# A nanobody against an odorant binding protein from Ditrysia

Target, the odorant binding protein: MTEEELKAEFTKHVMKCLKTNPVEMAELTNLQKLIVPQRNDVKCLLACAYKSEGLMTQDGLYNLEHAYKVAELTKNGDEKRLENGKKMSDLCSEVNKQKVSDGEKGCERAGLMFKCGVENAPKFGFKL

Starting nanobody, numbered sequentially along its chain: QVQLVESGGGLVQAGGSLRLSCAASGSVSSIDIWGWYRQAPGKQRELVAAIFSDGRANYGDFVKGRFTISRGNAKNTVYLQMNSLSVEDTAVYYCAAYSFRGRDGDYLYWGQGTQVTVSS

Computed backbone of the complex, before any changes:
């Protein structure tokens, strides 16, 4: 699975979640440009998409087991790429240790997850 | 590229109605969300209505059931039916289109706007 295919799959989850979590179109452009969202409605959209895709558990936590499955699917025969994917997943699972105020909704943690991905993916050789 | 052309604006008395139209041309098959925004002098642009490819619509709070967004049968046109207009609805109305399949900066397209003026 290529990075483009992975992005396309995540986009399907975002589109589904827009039905219950509408946001302004400019905010969708900002996400596409990898701008870390400040608005709670955008964070809740991300939480819905992450839960729908499986990277966030229904309890609002980063799902490391799922992240490892994604790393396997995207290694493309490259074991170094798999190793880097798991390292990035381990790093971003640290968002589970941060205190949030919205519990199982996961909106705040979804923002932290998005930020972690944007800041760290290039360091591990991934293009978002 | 997508180009958006609004029509149907103009001068109307308070309590009256207008129907705005927006026609898209170019790479229109990729549009996922249509919207109407407005901007009054000295105010920020605000969402009036949005409609998704499955027909679900969302409205700004100030609409209060007075406006209806809809799509044309050919799916390259979107309408805004505006009823019970008041002076507070005076603004430039913009059509917008969003595509998830856009490339670097080409996700969101705007029309040039159409003036709606509501006289008391």
């Amino acid at each position: 699975m290529t990075e483009e295919e992975l992005k396309a799959e995540f986009t399907k989850h975002v589109m589904k979640c827009l039905k219950t979590n509408p946001v302004e179109m400019a905010e969708l452009t900002n996400l596409q440009k990898l701008i870390v969202p400040q608005r709670n409605d955008v964070k809740c959209l991300l939480a819905c998409a992450y839960k729908s895709e499986g990277l966030m558990t229904q309890d609002g936590l980063y799902n490391l087991e799922h992240a490892y499955k994604v790393a396997e699917l995207t290694k493309n025969g490259d074991e170094k790429r798999l190793e880097n994917g798991k390292k990035m997943s381990d790093l971003c699972s640290e968002v589970n240790k941060q205190k949030v105020s919205d519990g199982e909704k996961g909106c705040e943690r979804a923002g932290l997850m998005f930020k972690c991905g944007v800041e760290n993916a290039p360091k591990f050789g991934f293009k978002l | 590229q997508v180009q958006l052309v609004e029509s149907g604006g103009g001068l109307v008395q308070a309590g009256g109605s207008l129907r705005l139209s927006c026609a898209a041309s170019g790479s229109v098959s990729s549009i996922d969300i249509w919207g109407w925004y407005r901007q009054a002098p000295g105010k920020q642009r605000e969402l009036v209505a949005a409609i998704f490819s499955d027909g679900r619509a969302n409205y700004g709070d100030f609409v209060k059931g007075r406006f209806t967004i809809s799509r044309g049968n050919a799916k390259n046109t979107v309408y805004l039916q505006m009823n019970s207009l008041s002076v507070e609805d005076t603004a430039v109305y913009y059509c917008a289109a969003y595509s998830f399949r856009g490339r670097d900066g080409d996700y969101l397209y705007w029309g040039q706007g159409t003036q709606v003026t509501v006289s008391s």

All structures and binding effects here are computed rather than measured, so they may be mistaken.

## The loops around target Met15 and Met25

Does swapping the binder's Asp32 to Arg, Phe100 to Asp and Leu108 to Tyr improve on the starting design?

No, predicted binding falls sharply. In the start, Asp32 rests against target Met15, and Leu108 against target Met25 and Ala26. Phe100 sits among the target's Thr11, Val14, Met15, Leu18 and Leu28. A charge in that largely nonpolar patch is probably costly, but the mutant cannot be placed reliably and no swap is tested alone. The start remains the template, the best design so far, on which each mutant is built.

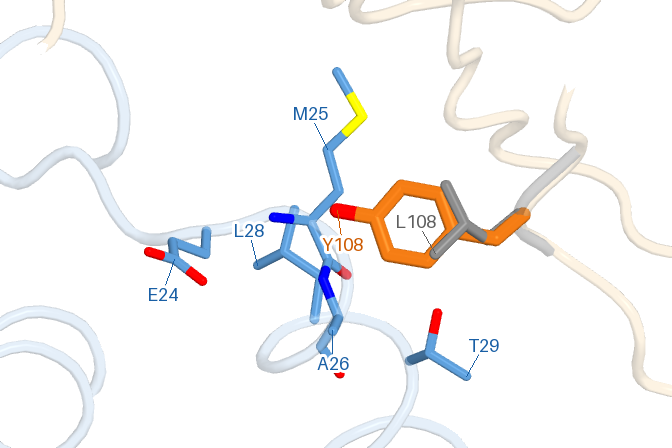
Leu108 to Tyr, laid onto the template's pose near target Met25, Ala26 and Thr29, with the old side chain gray, the new one orange and target residues blue. These views use one predicted model apiece and draw its polar contacts as dashes; the discussion ignores those that don't recur across predictions.

Does changing the binder's Phe100 to Tyr and Tyr107 to Thr hurt binding?

Yes, it is predicted to hurt badly. In the template, both CDR3 residues meet target Gln32, Phe100 through a backbone hydrogen bond and Tyr107 by lying against it. The mutant has no dependable pose. Adding a hydroxyl in a greasy site or removing the ring at 107 could each contribute.

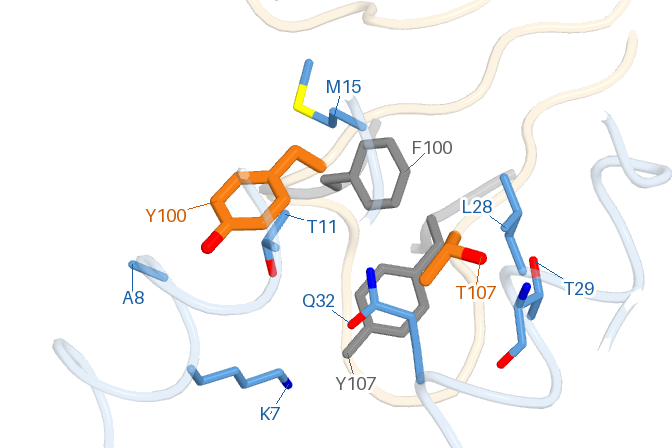
Phe100 to Tyr and Tyr107 to Thr, laid onto the template's pose near target Thr11, Met15, Leu28 and Gln32.

Is the single binder swap Ile33 to Met damaging?

It is; modelled binding suffers greatly. Ile33, in CDR1, leans on target Met25, and with methionine the binding arrangement becomes uncertain. Both side chains are hydrophobic, which suggests that isoleucine's compact, branched shape matters here.

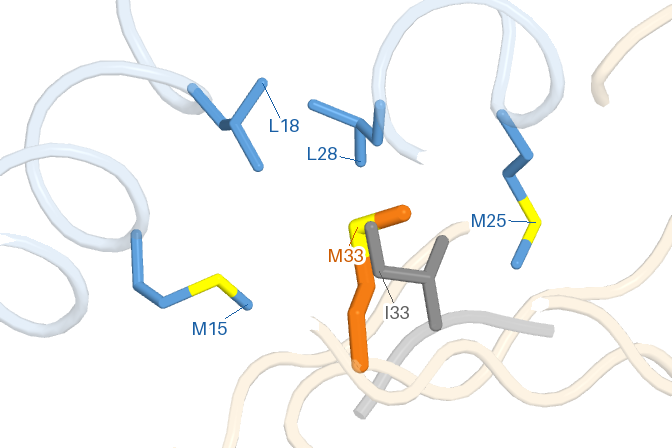
Ile33 to Met, with target Met15, Leu18, Met25 and Leu28.

Is it worth changing the binder's Asn58 to Tyr and Tyr98 to Phe?

Probably, yes: a gain in binding is predicted. In CDR2, Asn58 only grazes target Pro22, whereas tyrosine settles against it, a common pairing of rings. In CDR3, Phe98 keeps the contacts with target Met25, Leu28 and Thr29 but gives up a hydrogen bond to the Leu28 backbone, so that bond appears dispensable. Either swap could supply the gain, and both enter the template.

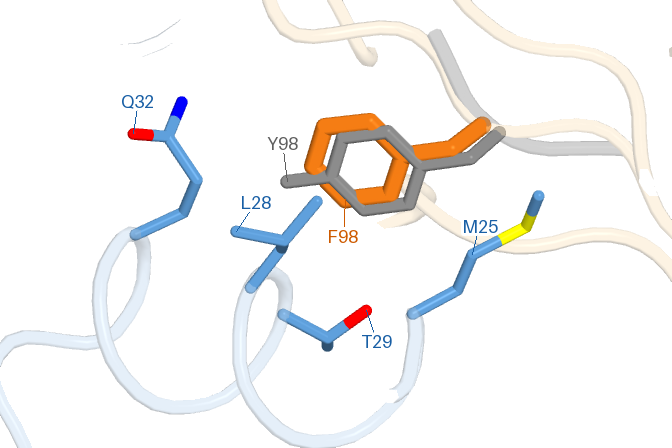
Tyr98 to Phe, with target Met25, Leu28, Thr29 and Gln32.

Would a binder with Asp32 to Leu and Phe52 to Leu give the target a stronger partner?

No, a much weaker one is expected. The template's Asp32 touches target Met15, and its Phe52 covers target Leu18. Leucine might seem to suit both nonpolar neighbours, yet no trustworthy pose emerges. Losing the broad ring at 52 is one possible cause, inseparable here from the change at 32.

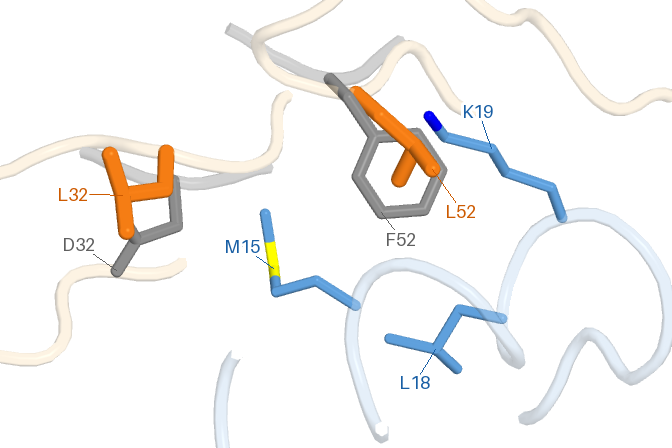
Phe52 to Leu and Asp32 to Leu, laid onto the template's pose near target Met15, Leu18 and Lys19.

Compared with the template, does the mutant with Trp34 to Tyr and Tyr107 to Pro bind better?

No, computed binding declines steeply. Binder Trp34 only brushes target Met25, while Tyr107 lies along target Thr29 and Gln32. Proline removes that aromatic surface and constrains the backbone, which may distort CDR3, though the mutant's placement is too uncertain to tell.

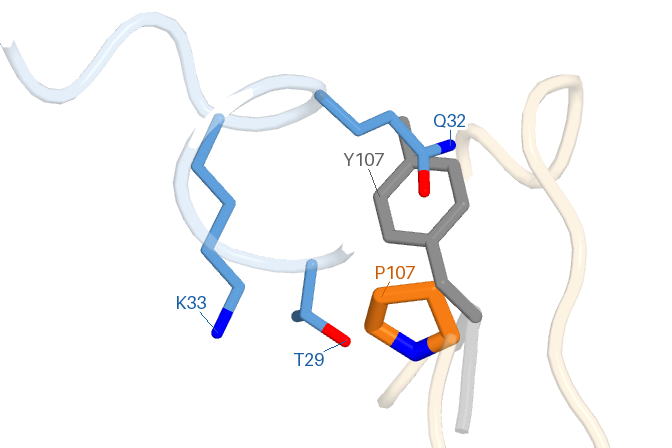
Tyr107 to Pro, with target Thr29, Gln32 and Lys33.

## CDR2, CDR1 and the helix bearing target Lys19

Do Phe52 to Tyr, Ser53 to Asn and Tyr58 to Asn together hurt the binder?

No, they are predicted to help. Tyr52 keeps a ring against target Leu18, and Asn53 makes a faint contact with target Met15 where serine had no steady partner. Position 58 returns to asparagine and its light touch on target Pro22, so tyrosine there seems unnecessary. Elsewhere, binder Tyr107 gains contact with target Lys33. The credit cannot be divided, and all three swaps pass into the template.

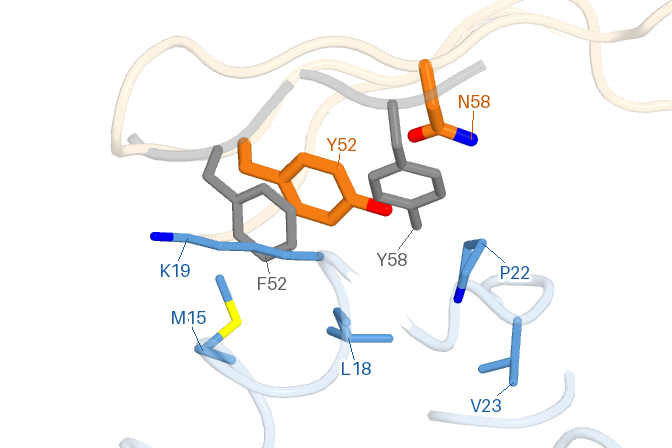
Phe52 to Tyr and Tyr58 to Asn, with target Met15, Leu18, Lys19 and Pro22.

Does swapping the binder's Arg56 to Asp damage binding?

It doesn't; predicted binding improves. Arg56 lies against target Lys19, putting like charges together. Aspartate keeps the contact and adds a salt bridge to this lysine, which binder Asp54 already pairs with. Binder Ile33 also gains contact with target Met15. Turning repulsion into attraction is the likely explanation, and Asp56 joins the template.

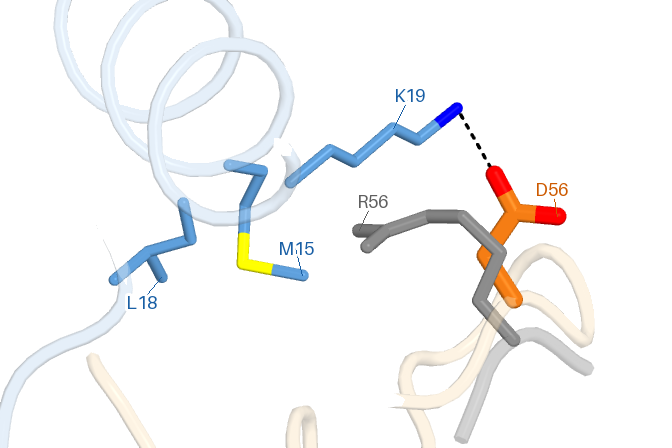
Arg56 to Asp, with target Met15, Leu18 and Lys19.

Would Gly35 to Phe with Asn53 to Trp be worthwhile for the binder?

Probably not; binding is predicted to fall a long way. Both positions go from glancing to full contact, Phe35 with target Met25 and Trp53 with target Met15, and binder Phe100 picks up target Leu28. However, binder Ile33 loses both methionines, and the framework's Tyr37 no longer nestles against Met25. The added bulk seems to displace a better fit.

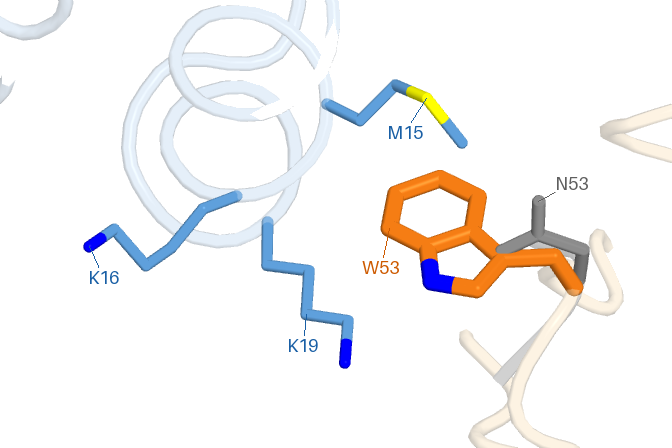
Asn53 to Trp, with target Met15, Lys16 and Lys19.

## CDR3 and its neighbouring loops

Does Tyr107 to Ile make the binder a stronger partner than the template?

No, it is modelled as a far weaker one. Tyrosine spans target Thr29, Gln32 and Lys33, while isoleucine keeps Thr29 and Lys33 but misses Gln32. Hydrophobicity alone apparently cannot replace tyrosine's reach along this polar stretch of helix.

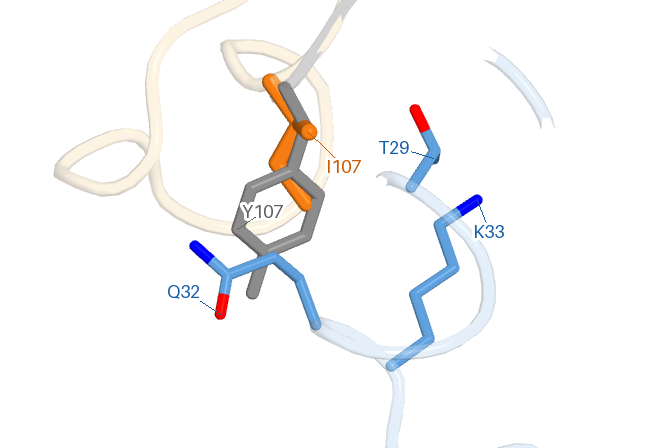
Tyr107 to Ile, with target Thr29, Gln32 and Lys33.

Is binding improved by taking the binder's Ala57 to Thr and Tyr107 to Asn?

No, a large decline is predicted. Position 57 has no lasting target contact in either form. Asn107 hydrogen-bonds to target Thr29 and Gln32, but of tyrosine's packing partners it retains only Thr29. Binder Tyr52 also loses its packing with target Met15, as does Phe100 with target Gln32. The new bonds may not repay the lost surface, although Thr57 could share the blame.

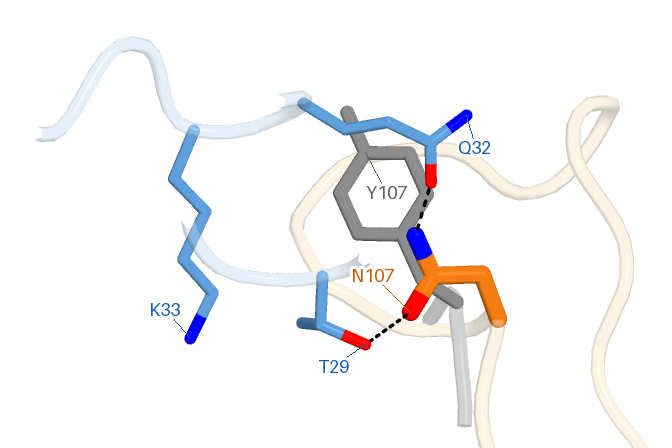
Tyr107 to Asn, with target Thr29, Gln32 and Lys33.

Does the binder suffer from Trp34 to Tyr, Asn53 to Lys and Asp106 to Asn?

No, predicted binding is essentially unchanged, and the template stays. Tyr34 skims target Met25 as tryptophan does, Lys53 drops a marginal contact with target Met15, and position 106 has no consistent partner before or after. The tolerance of Tyr34 here suggests that Pro107 is the greater problem in the earlier mutant carrying both.

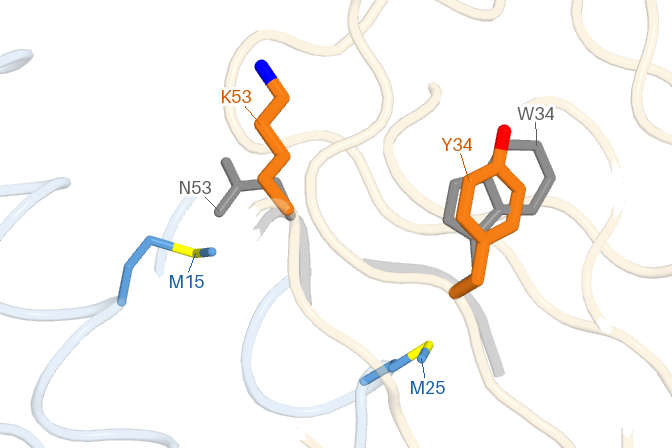
Trp34 to Tyr and Asn53 to Lys, with target Met15 and Met25.

Is changing the binder's Leu108 to Thr harmful?

It is; computed binding drops heavily. Threonine still touches target Met25 and adds a hydrogen bond to target Thr29, while binder Ala96 also reaches Met25. These contacts do not explain the loss. Perhaps a short, branched side chain fits the methionine less snugly than leucine.

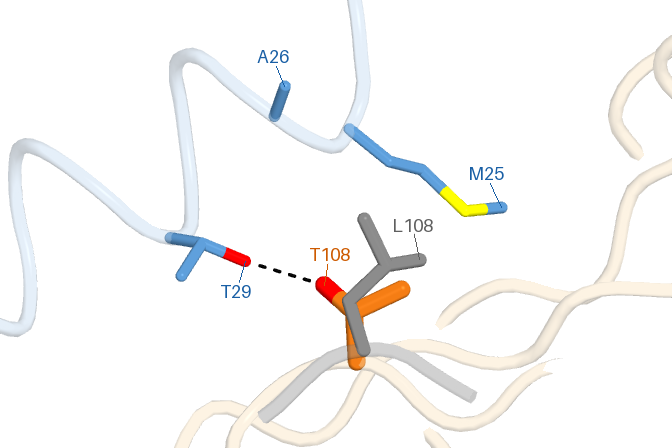
Leu108 to Thr, with target Met25, Ala26 and Thr29.

What about Tyr52 to Ser, Asp56 to Glu and Gly105 to Asn in the binder: are they worth making?

Probably not; a steep fall in binding is expected. Tyr52 covers target Met15 and Leu18, whereas serine hardly reaches Met15. Glu56 keeps the salt bridge to target Lys19 without the close packing, binder Asp54 loses its own bridge, and Ile33 parts from target Met15. New contacts from binder Asn105 to target Lys33 and from Ala96 to target Met25 apparently fail to compensate. Both the missing ring and the longer acid are plausible causes.

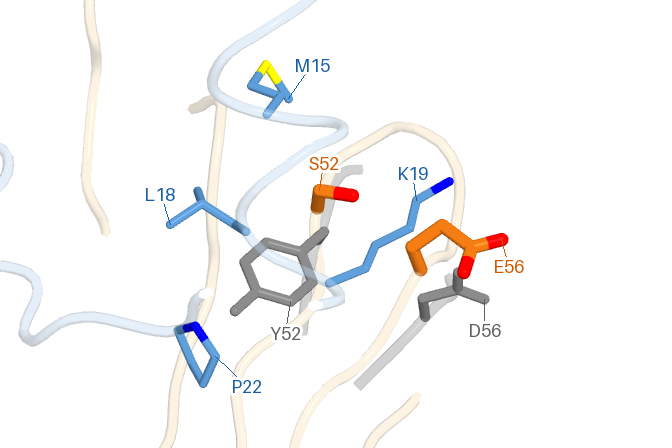
Tyr52 to Ser and Asp56 to Glu, with target Met15, Leu18, Lys19 and Pro22.

Does the target gain a stronger partner from the binder swap Tyr107 to Ser?

No, a weaker one is predicted, though the drop is milder than with isoleucine. Serine trades the ring's contacts with target Thr29, Gln32 and Lys33 for hydrogen bonds to the first two. Gln32 gains packing from binder Phe98 and a backbone hydrogen bond from Ser99, but loses packing from Phe100. A small polar residue may let the loop adjust and recover part of what tyrosine provides.

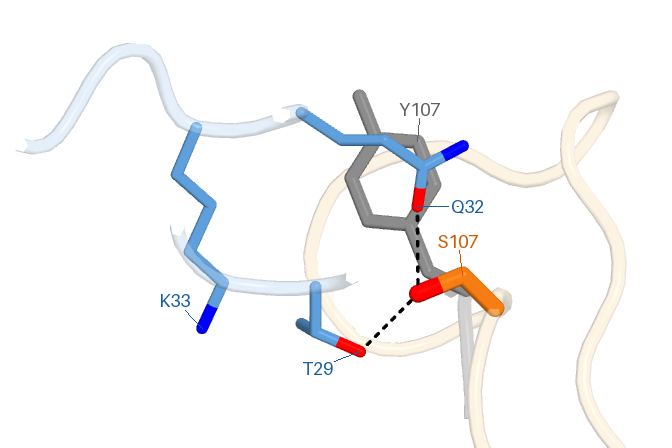
Tyr107 to Ser, with target Thr29, Gln32 and Lys33.

Does a mutant combining Ala57 to Thr, Tyr107 to Arg and Leu108 to Phe bind better than the template?

No, predicted binding is far poorer, with no reliable pose. In the template, Ala57 has no stable partner, Tyr107 meets target Thr29, Gln32 and Lys33, and Leu108 meets target Met25. Arginine might repel Lys33 and phenylalanine might crowd Met25, but neither idea is tested alone.

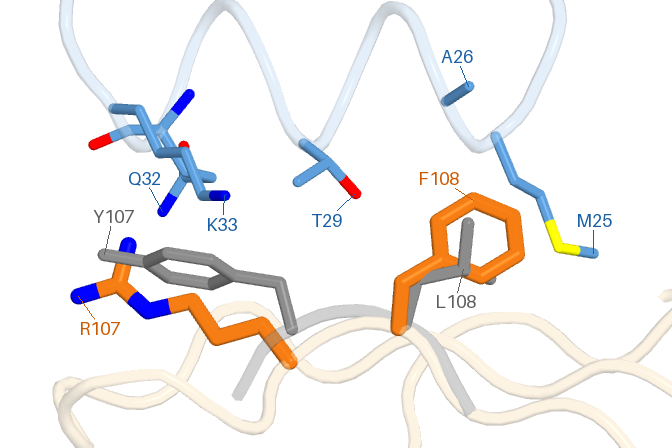
Tyr107 to Arg and Leu108 to Phe, laid onto the template's pose near target Met25, Thr29, Gln32 and Lys33.

Does swapping the binder's Leu108 to Ile hurt binding?

Yes, the predicted harm is large. Both isomers rest against target Met25, so the contacts offer no explanation. Isoleucine, like threonine, branches right next to the backbone, which hints that this position prefers leucine's more distant branch.

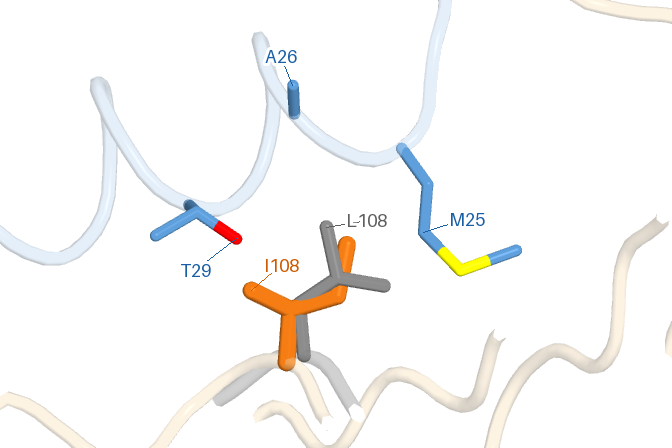
Leu108 to Ile, with target Met25, Ala26 and Thr29.

## The whole interface

The best design in the series is the template carrying Phe52 to Tyr, Ser53 to Asn, Arg56 to Asp and Tyr98 to Phe. It is predicted to bind far better than the start, and its interface is modelled with confidence.

Its sequence: QVQLVESGGGLVQAGGSLRLSCAASGSVSSIDIWGWYRQAPGKQRELVAAIYNDGDANYGDFVKGRFTISRGNAKNTVYLQMNSLSVEDTAVYYCAAFSFRGRDGDYLYWGQGTQVTVSS

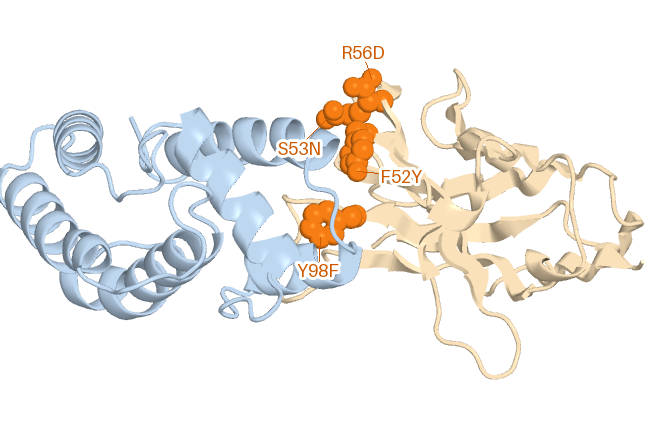
The final complex, with the target pale blue, the binder pale orange and side chains that differ from the start as orange spheres.

The predictions favor a closely fitted nonpolar surface over the target's methionines. Binder Ile33 touches both Met15 and Met25, while Tyr37, Phe98 and Leu108 gather around Met25. Tyr37 also hydrogen-bonds to target Glu24 and the Met25 backbone. An aromatic ring at binder position 52 covers target Met15 and Leu18, and Phe100 lies against target Thr11, Val14, Met15 and Gln32.

Around this core, they favor short acidic side chains at binder positions 54 and 56 facing target Lys19, and tyrosine at 107 across target Thr29, Gln32 and Lys33.

They argue against a positive charge at binder position 56, against trading the ring at 107 for a smaller side chain, and against even conservative swaps such as Ile33 to Met or Leu108 to Ile. Less directly, combined swaps warn against polarity at 100, loss of the ring at 52 and added bulk at 35 and 53 together. Against this target, predicted binding seems to depend more on side-chain shape and matched charge than on extra hydrogen bonds.